Q: The target is a bacterial polyketide cyclase/dehydrase, with this sequence: MALTDGMDLDPANVVRSERVEIDAPAAIVWEILTDFANYKAWNPFCIDCDSRLEIGAAVNMKLASYTVPGQVVDNVEYICAIEPERLISWELPFMEIWPYPARRDQIIEPLGPDRCAYNSTDAFFGDNGIHVMRFCGDWVKRAFDDTARALKARAEAIHSERKAA

The starting minibinder is: MAISELNREEKKKQIKIIAKAARRIAKEKGEFTDDDIKFIKAWLVFEVMFNGFTKEQALEIIKD

Structure prediction before any mutation:
Amino acid sequence: MALTDGMDLDPANVVRSERVEIDAPAAIVWEILTDFANYKAWNPFCIDCDSRLEIGAAVNMKLASYTVPGQVVDNVEYICAIEPERLISWELPFMEIWPYPARRDQIIEPLGPDRCAYNSTDAFFGDNGIHVMRFCGDWVKRAFDDTARALKARAEAIHSERKAA
Amino acid sequence: MAISELNREEKKKQIKIIAKAARRIAKEKGEFTDDDIKFIKAWLVFEVMFNGFTKEQALEIIKD
Repeated sequence: MALTDGMDLDPANVVRSERVEIDAPAAIVWEILTDFANYKAWNPFCIDCDSRLEIGAAVNMKLASYTVPGQVVDNVEYICAIEPERLISWELPFMEIWPYPARRDQIIEPLGPDRCAYNSTDAFFGDNGIHVMRFCGDWVKRAFDDTARALKARAEAIHSERKAA
Repeated sequence: MAISELNREEKKKQIKIIAKAARRIAKEKGEFTDDDIKFIKAWLVFEVMFNGFTKEQALEIIKD
């Protein structure tokens, strides 16, 4: 059970990426999303990632700043949901030193053997969620949209390459 | 290079740039409450401490 389960969430404090339709199987998108060491090859936002596909594992990220272009900042969250070919999620729980709990969901929707869709969300929980949304929401939206588009491009390239082989 | 990988003087420089950007965003939004400002300060302090500074050092770096 995720640490953010049961926390109050105002739907207004959820950022959602655009939904991309991908000409590739859900399995390929899943492979890309869980191949953490290769995020640096495609991901415009999470330009480096170190994790394991295991509930509770730390997801150690280097993120391209959308606030100060050119900066790279460290971040860490913890895997809280794994549904193969459907969902991978990580969260930051409530902490006294950082009382801004959040959860990112990355959602794959199979549409057929060679098609799927992807979108992602960032939910900002509790009484403090509105403050996170006000400061971070616009840039999180841009970062998540860029990620969705890059994921689509990589998945389609891999699928096309495998079909030609 | 991640800020965490820079030498101490370059870390301070980059963190001050973040603080300036945060103030610009707040000015452009025009609707920040005292609690919104508290969040921004907490976020900046946390970033500074993540990079090996004390809370007191962090507050000095971002106090502009």

A: All structures and all shifts in binding described here come from computation, and none has been checked by experiment.

Q: What does Asp35Gly do, in the binder's second helix?

A: Predicted binding is stronger, and this becomes the working design. Asp35 rests against the target's His131, whereas glycine, with no side chain, only grazes it. Elsewhere, the binder's Lys29 gains a hydrogen bond to the backbone of target Arg134. Removing the aspartate may let the binder settle more comfortably against this target helix.

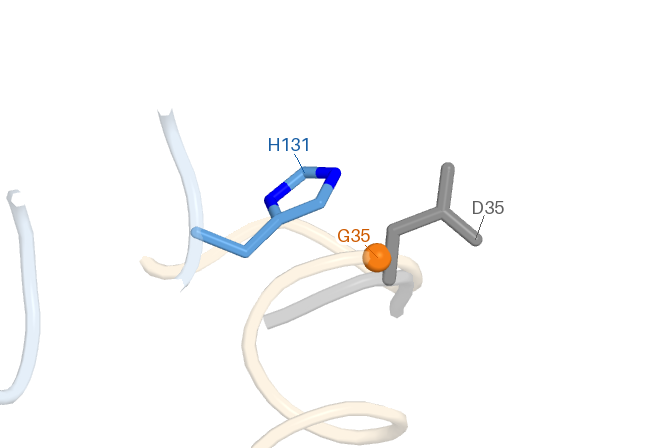
Asp35Gly beside target His131, with the old side chain in gray, the new residue in orange and the target's residues in blue. In every panel, a dashed line is a polar contact in that particular model; the description keeps to bonds found in a majority of the models.

Q: And Ser4Met, in the loop at the binder's N-terminus?

A: It scores far below the working design, so serine stays. Ser4 forms a hydrogen bond with Asp74 on a target strand, while methionine finds no lasting partner. The loss spreads: binder Ala2 leaves target Val72, binder Ile3 loses its backbone hydrogen bond to that valine, and a backbone hydrogen bond between binder Gln14 and target Gln71 disappears. The small hydroxyl probably helps hold the whole loop in place.

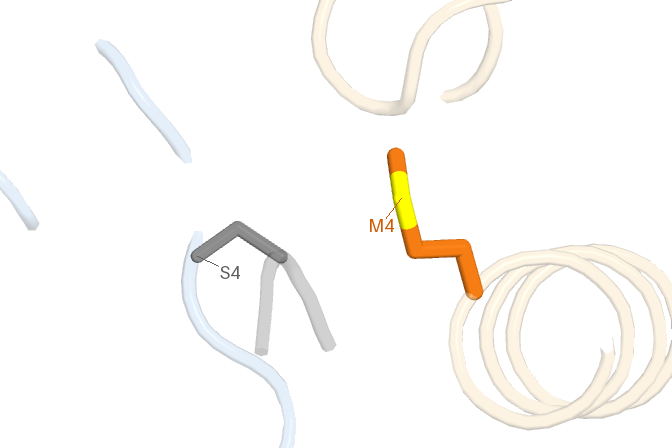
Ser4Met, with the old binder laid onto the new pose and no target residue near enough to draw.

Q: How does Phe39Gln fare, in the second helix?

A: The calculation strongly disfavors it, and it is dropped. Phe39 lies among the target's Trp98, Tyr100, His131, Val132, Phe135 and Cys136, a largely aromatic and nonpolar patch. With glutamine, the binder cannot be placed reliably, so there are no new contacts to describe. A flexible polar amide is presumably a poor substitute for a ring in such surroundings.

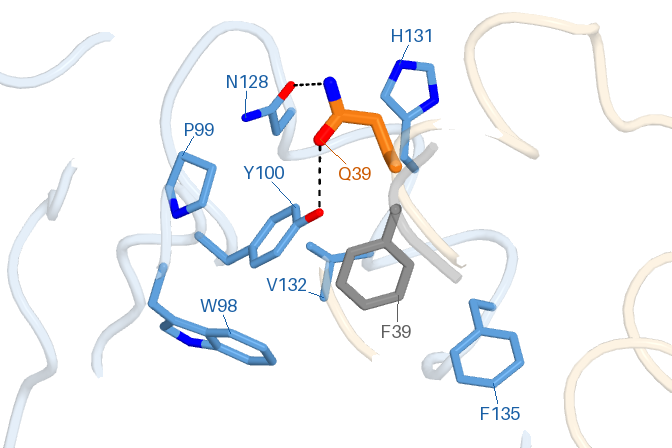
Phe39Gln with target Trp98, Pro99, Tyr100, Asn128, His131, Val132 and Phe135.

Q: What about Ile18Met + Ala42Asp, with one change in the first helix and one in the second?

A: The modelled interface improves, and both changes are carried forward. Ile18 sits against target Gln71, whereas methionine brushes lightly past the target's Val68, Gln71 and Val73. Ala42 hardly reaches target Trp98 and Tyr100, but aspartate leans on Tyr100 and forms a hydrogen bond with it, a natural pairing for a carboxylate and a tyrosine hydroxyl. Binder Ile25 also picks up a contact with target Thr67. Because the changes arrive together, neither can take the credit alone.

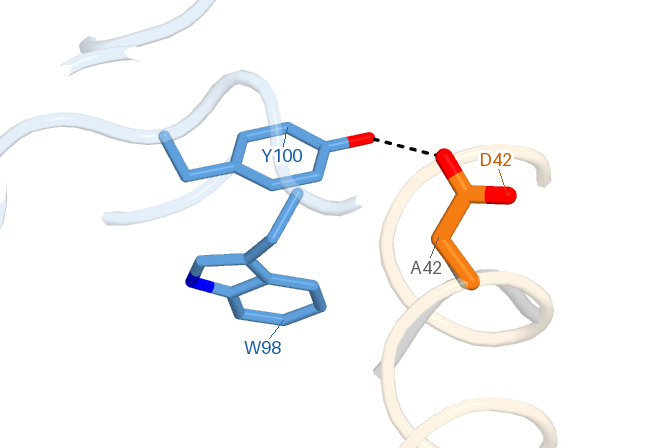
Ala42Asp with target Trp98 and Tyr100.

Q: Back in the N-terminal loop, what comes of Ile3Ser?

A: Predicted binding is much weaker, so isoleucine is retained. Ile3 lies against target Gln71 and pairs its backbone with that of target Val72, while serine keeps no stable contact. Binder Ala2 also parts from Val72, and hydrogen bonds from binder Ser4 to target Asp74 and from binder Gln14 to Gln71 are lost. New packing by the binder's Met18 and Asp42 does not compensate. The bulky nonpolar side chain seems to position the loop for its backbone pairing.

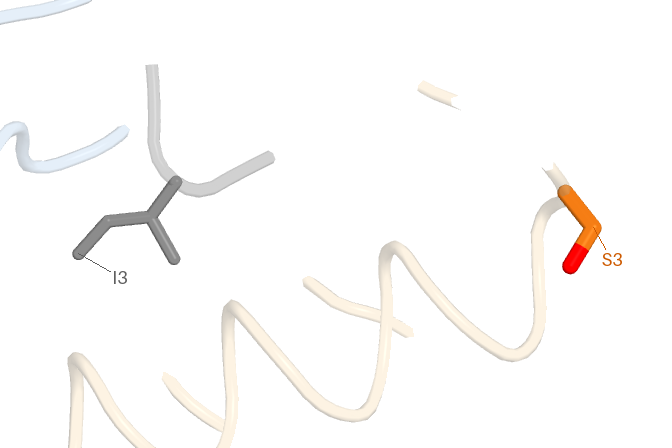
Ile3Ser, with the old binder superposed on the new pose and no target residue within drawing range.

Q: What happens with Gln14Ala, in the first helix?

A: The design scores below the working one and is set aside. Gln14 packs against target Gln71 and hydrogen-bonds to it, and alanine preserves only the bond involving backbone. Binder Ile3 loses its contact with Gln71 as well. A methyl group is likely too short, and lacks the polar atoms, to hold that target glutamine.

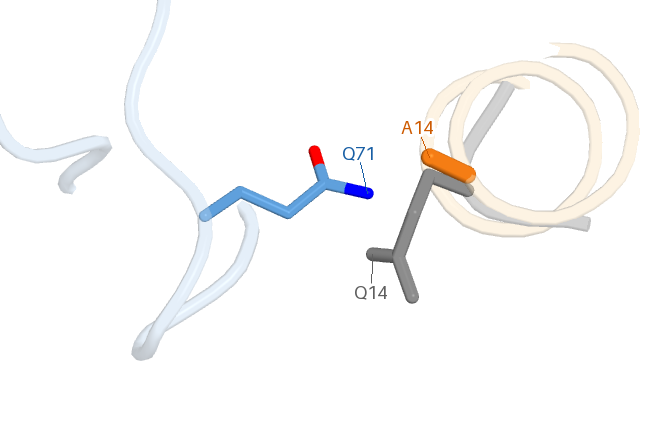
Gln14Ala next to target Gln71.

Q: And Ile25Tyr, further along that helix?

A: Predicted binding is about the same, and the working design keeps isoleucine. Ile25 touches the target's Thr67 and Phe135, while tyrosine retains only Phe135. Either side chain can offer that ring a nonpolar surface, which may be why the larger one is tolerated without bringing an advantage.

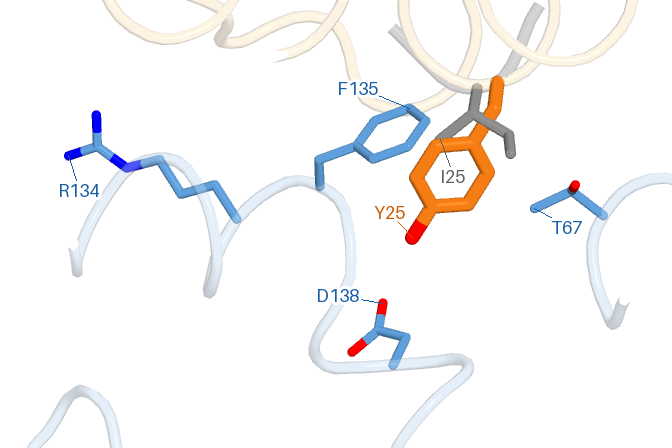
Ile25Tyr with target Thr67, Arg134, Phe135 and Asp138.

Q: How does Asp42Thr compare, in the second helix?

A: It scores level with the working design, so aspartate remains. Threonine gives up the hydrogen bond to target Tyr100 but packs against both that ring and target Trp98. This suggests that the hydrogen bond is dispensable, or that extra packing can stand in for it.

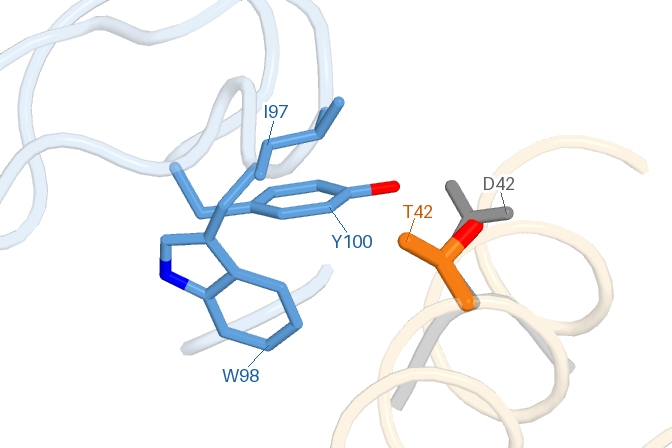
Asp42Thr with target Ile97, Trp98 and Tyr100.

Q: What does the calculation make of Ile3His?

A: It is heavily disfavored and is not kept. Isoleucine supplies packing on target Gln71 and a backbone bond to target Val72, but the histidine design yields no trustworthy arrangement of the complex to compare with these. Taken with the serine result, this hints that position 3 needs nonpolar character or isoleucine's branched shape, and that size alone is insufficient.

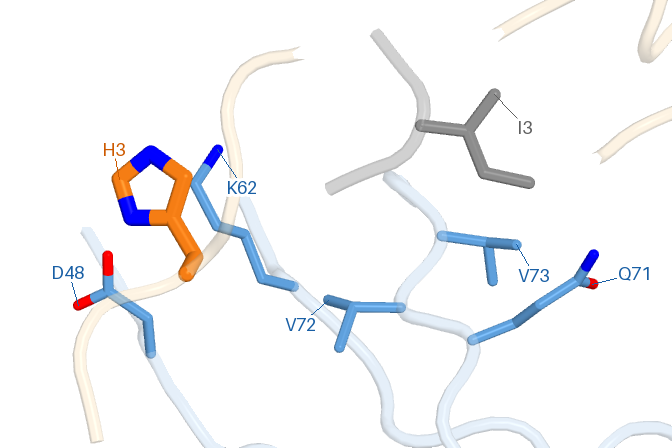
Ile3His, laid onto the earlier design's pose, with target Asp48, Lys62, Gln71, Val72 and Val73.

Q: What about Met1Phe + Ser4His, both in the same loop?

A: The modelled interface deteriorates, and neither change is adopted. Met1 only skims target Val72, whereas phenylalanine packs against the target's Gly70 and Gln71 and makes backbone hydrogen bonds with Gly70 and Val72. Binder Asp42 also gains contact with target Trp98. Histidine, however, merely rests on target Asp74, without serine's hydrogen bond. That loss may outweigh the gains, in keeping with Ser4Met, although the effects of the two changes cannot be separated.

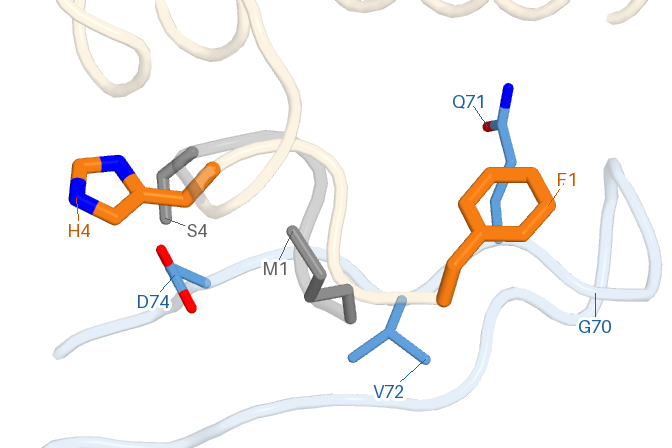
Met1Phe + Ser4His with target Gly70, Gln71, Val72 and Asp74.

Q: How does Gln14Phe turn out?

A: Predicted binding is far weaker, so glutamine stays. The ring lies against the target's Val68, Gln71 and Val73, but glutamine's hydrogen bonds to Gln71 are gone. Contacts appear elsewhere too: binder Ile3 meets Val73, binder Ser4 adds a backbone hydrogen bond with target Asp74, and binder Asp42 meets target Trp98. Added packing apparently cannot replace polar bonding to Gln71, though the contacts do not fully explain so large a drop.

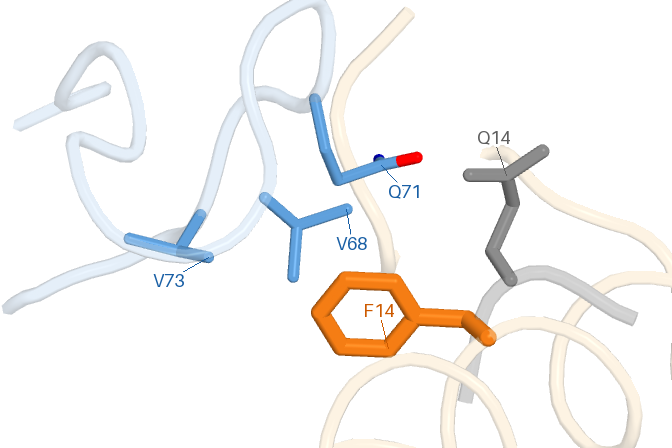
Gln14Phe with target Val68, Gln71 and Val73.

Q: And Ala2Ser, near the start of the binder?

A: The calculation shows no real preference, and alanine is left in place. Serine keeps alanine's contacts with the target's Lys62 and Val72 and adds a hydrogen bond to target Asp74, while binder Asp42 gains packing on target Trp98. The new bond may do little more than replace bonds that both groups would otherwise make with water.

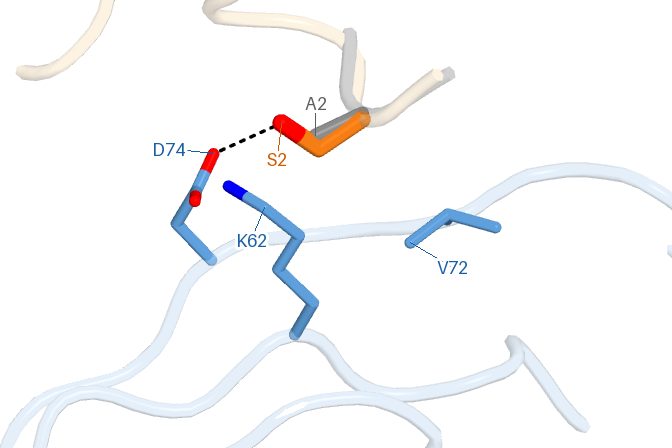
Ala2Ser with target Lys62, Val72 and Asp74.

Q: What is the effect of Phe50Lys, in the second helix?

A: It is favored by the calculation and joins the working design. Phe50 sets a nonpolar ring against the target's acidic Asp74, whereas lysine donates a hydrogen bond to that residue's backbone. A flexible, positively charged side chain plausibly suits this polar spot better, although no salt bridge appears in the model.

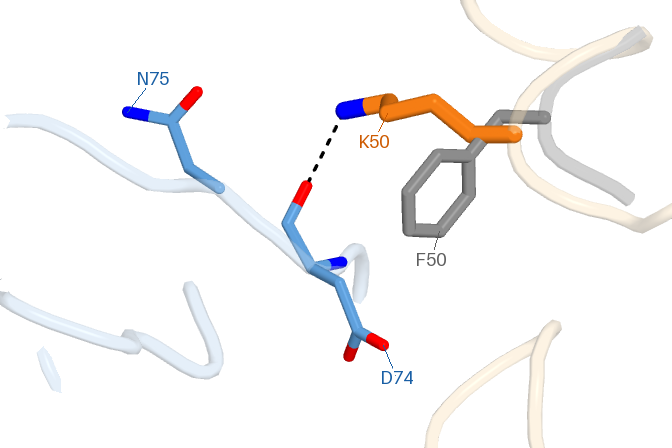
Phe50Lys with target Asp74 and Asn75.

Q: What about Val48Ala, in the same helix?

A: This design scores above the working design and takes its place. Neither valine nor alanine makes a lasting contact with the target. Elsewhere, binder Met18 settles onto target Gln71, and binder Ile25 moves off target Thr67. A small shift in how the helices sit is possible, but the contacts give no clear explanation.

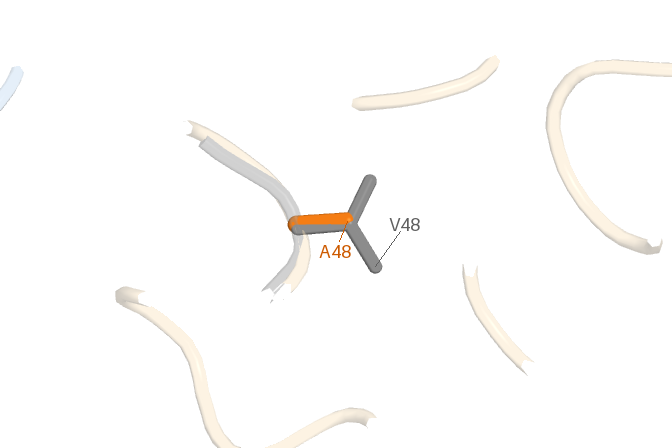
Val48Ala, with no target residue close enough to show.

Q: How does Gln14His do?

A: Predicted binding is essentially unchanged, and glutamine is retained. Histidine reproduces the hydrogen bonds to target Gln71 and also packs against it. Its ring nitrogens can donate and accept hydrogen bonds much as an amide does. Set beside alanine and phenylalanine, this points to side-chain hydrogen bonding as the property that matters at position 14.

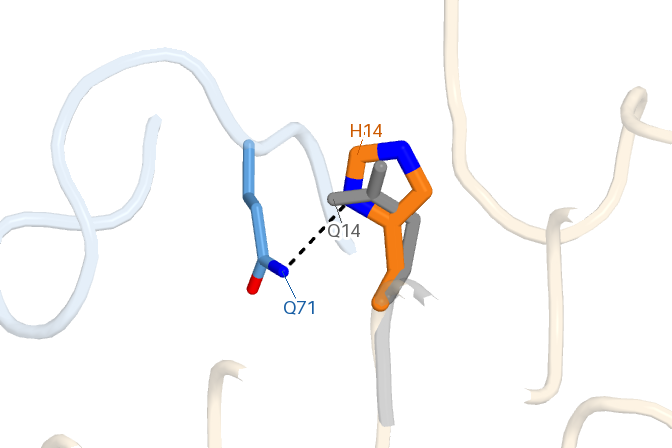
Gln14His next to target Gln71.

Q: And Ser4Lys?

A: Predicted binding is weaker, so the change is rejected. Although its charge is opposite to that of target Asp74, lysine forms no persistent contact, and serine's hydrogen bond is lost. Binder Ala2 comes away from the target's Lys62 and Val72, binder Ile3 moves from target Gln71 to target Ile47 and Lys62, and binder Gln14 gains packing on Gln71. As with methionine, a long side chain seems to displace the loop.

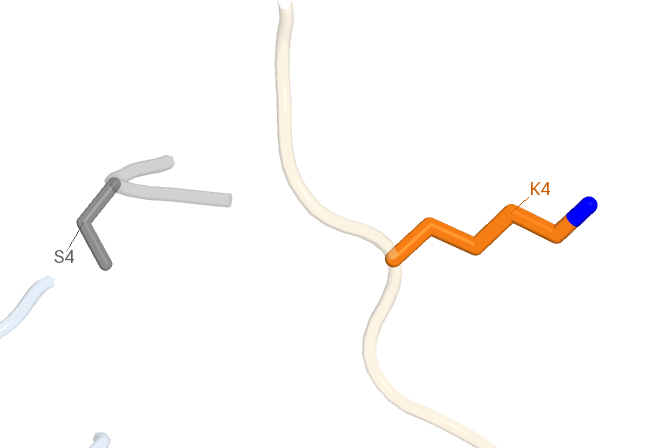
Ser4Lys, with the old binder overlaid on the new pose and no target residue near enough to appear.

Q: Which design comes out best overall?

A: The one carrying Ile18Met + Asp35Gly + Ala42Asp + Val48Ala + Phe50Lys. It scores far above the starting design, and its interface is predicted with confidence.

Its sequence is: MAISELNREEKKKQIKIMAKAARRIAKEKGEFTDGDIKFIKDWLVFEAMKNGFTKEQALEIIKD

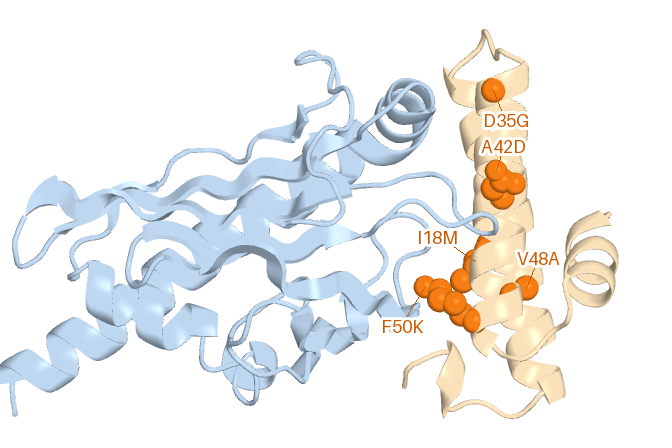
The whole final complex, with the target in pale blue, the binder in pale orange and the side chains that differ from the start as orange spheres.

Q: So what does this target want from a binder?

A: The predictions favor a grip on two regions. One is the aromatic patch around the target's Trp98, Tyr100 and Phe135, covered by large nonpolar side chains: the binder's Phe39, supported by Ile25, Ile40, Trp43, Phe46 and Met49. At its rim, binder Lys29 and Asp36 form salt bridges with target Asp138 and Arg134, respectively. Glycine is preferred to aspartate at binder position 35, while aspartate and threonine do about equally well at 42, as do isoleucine and tyrosine at 25.

The other region runs from target Gln71 to Asp74. Here the calculations favor a small residue at binder position 2, isoleucine at 3 with its backbone paired to target Val72, and serine at 4 to bond with Asp74. They also favor glutamine or histidine at 14 to bond with Gln71, and lysine over phenylalanine at 50. Away from the contacts, alanine is preferred to valine at 48, for unclear reasons.

The predictions argue against polar replacements for the binder's Ile3 or Phe39, long or bulky side chains at position 4, and side chains that cannot hydrogen-bond at position 14, even when they bring extra packing.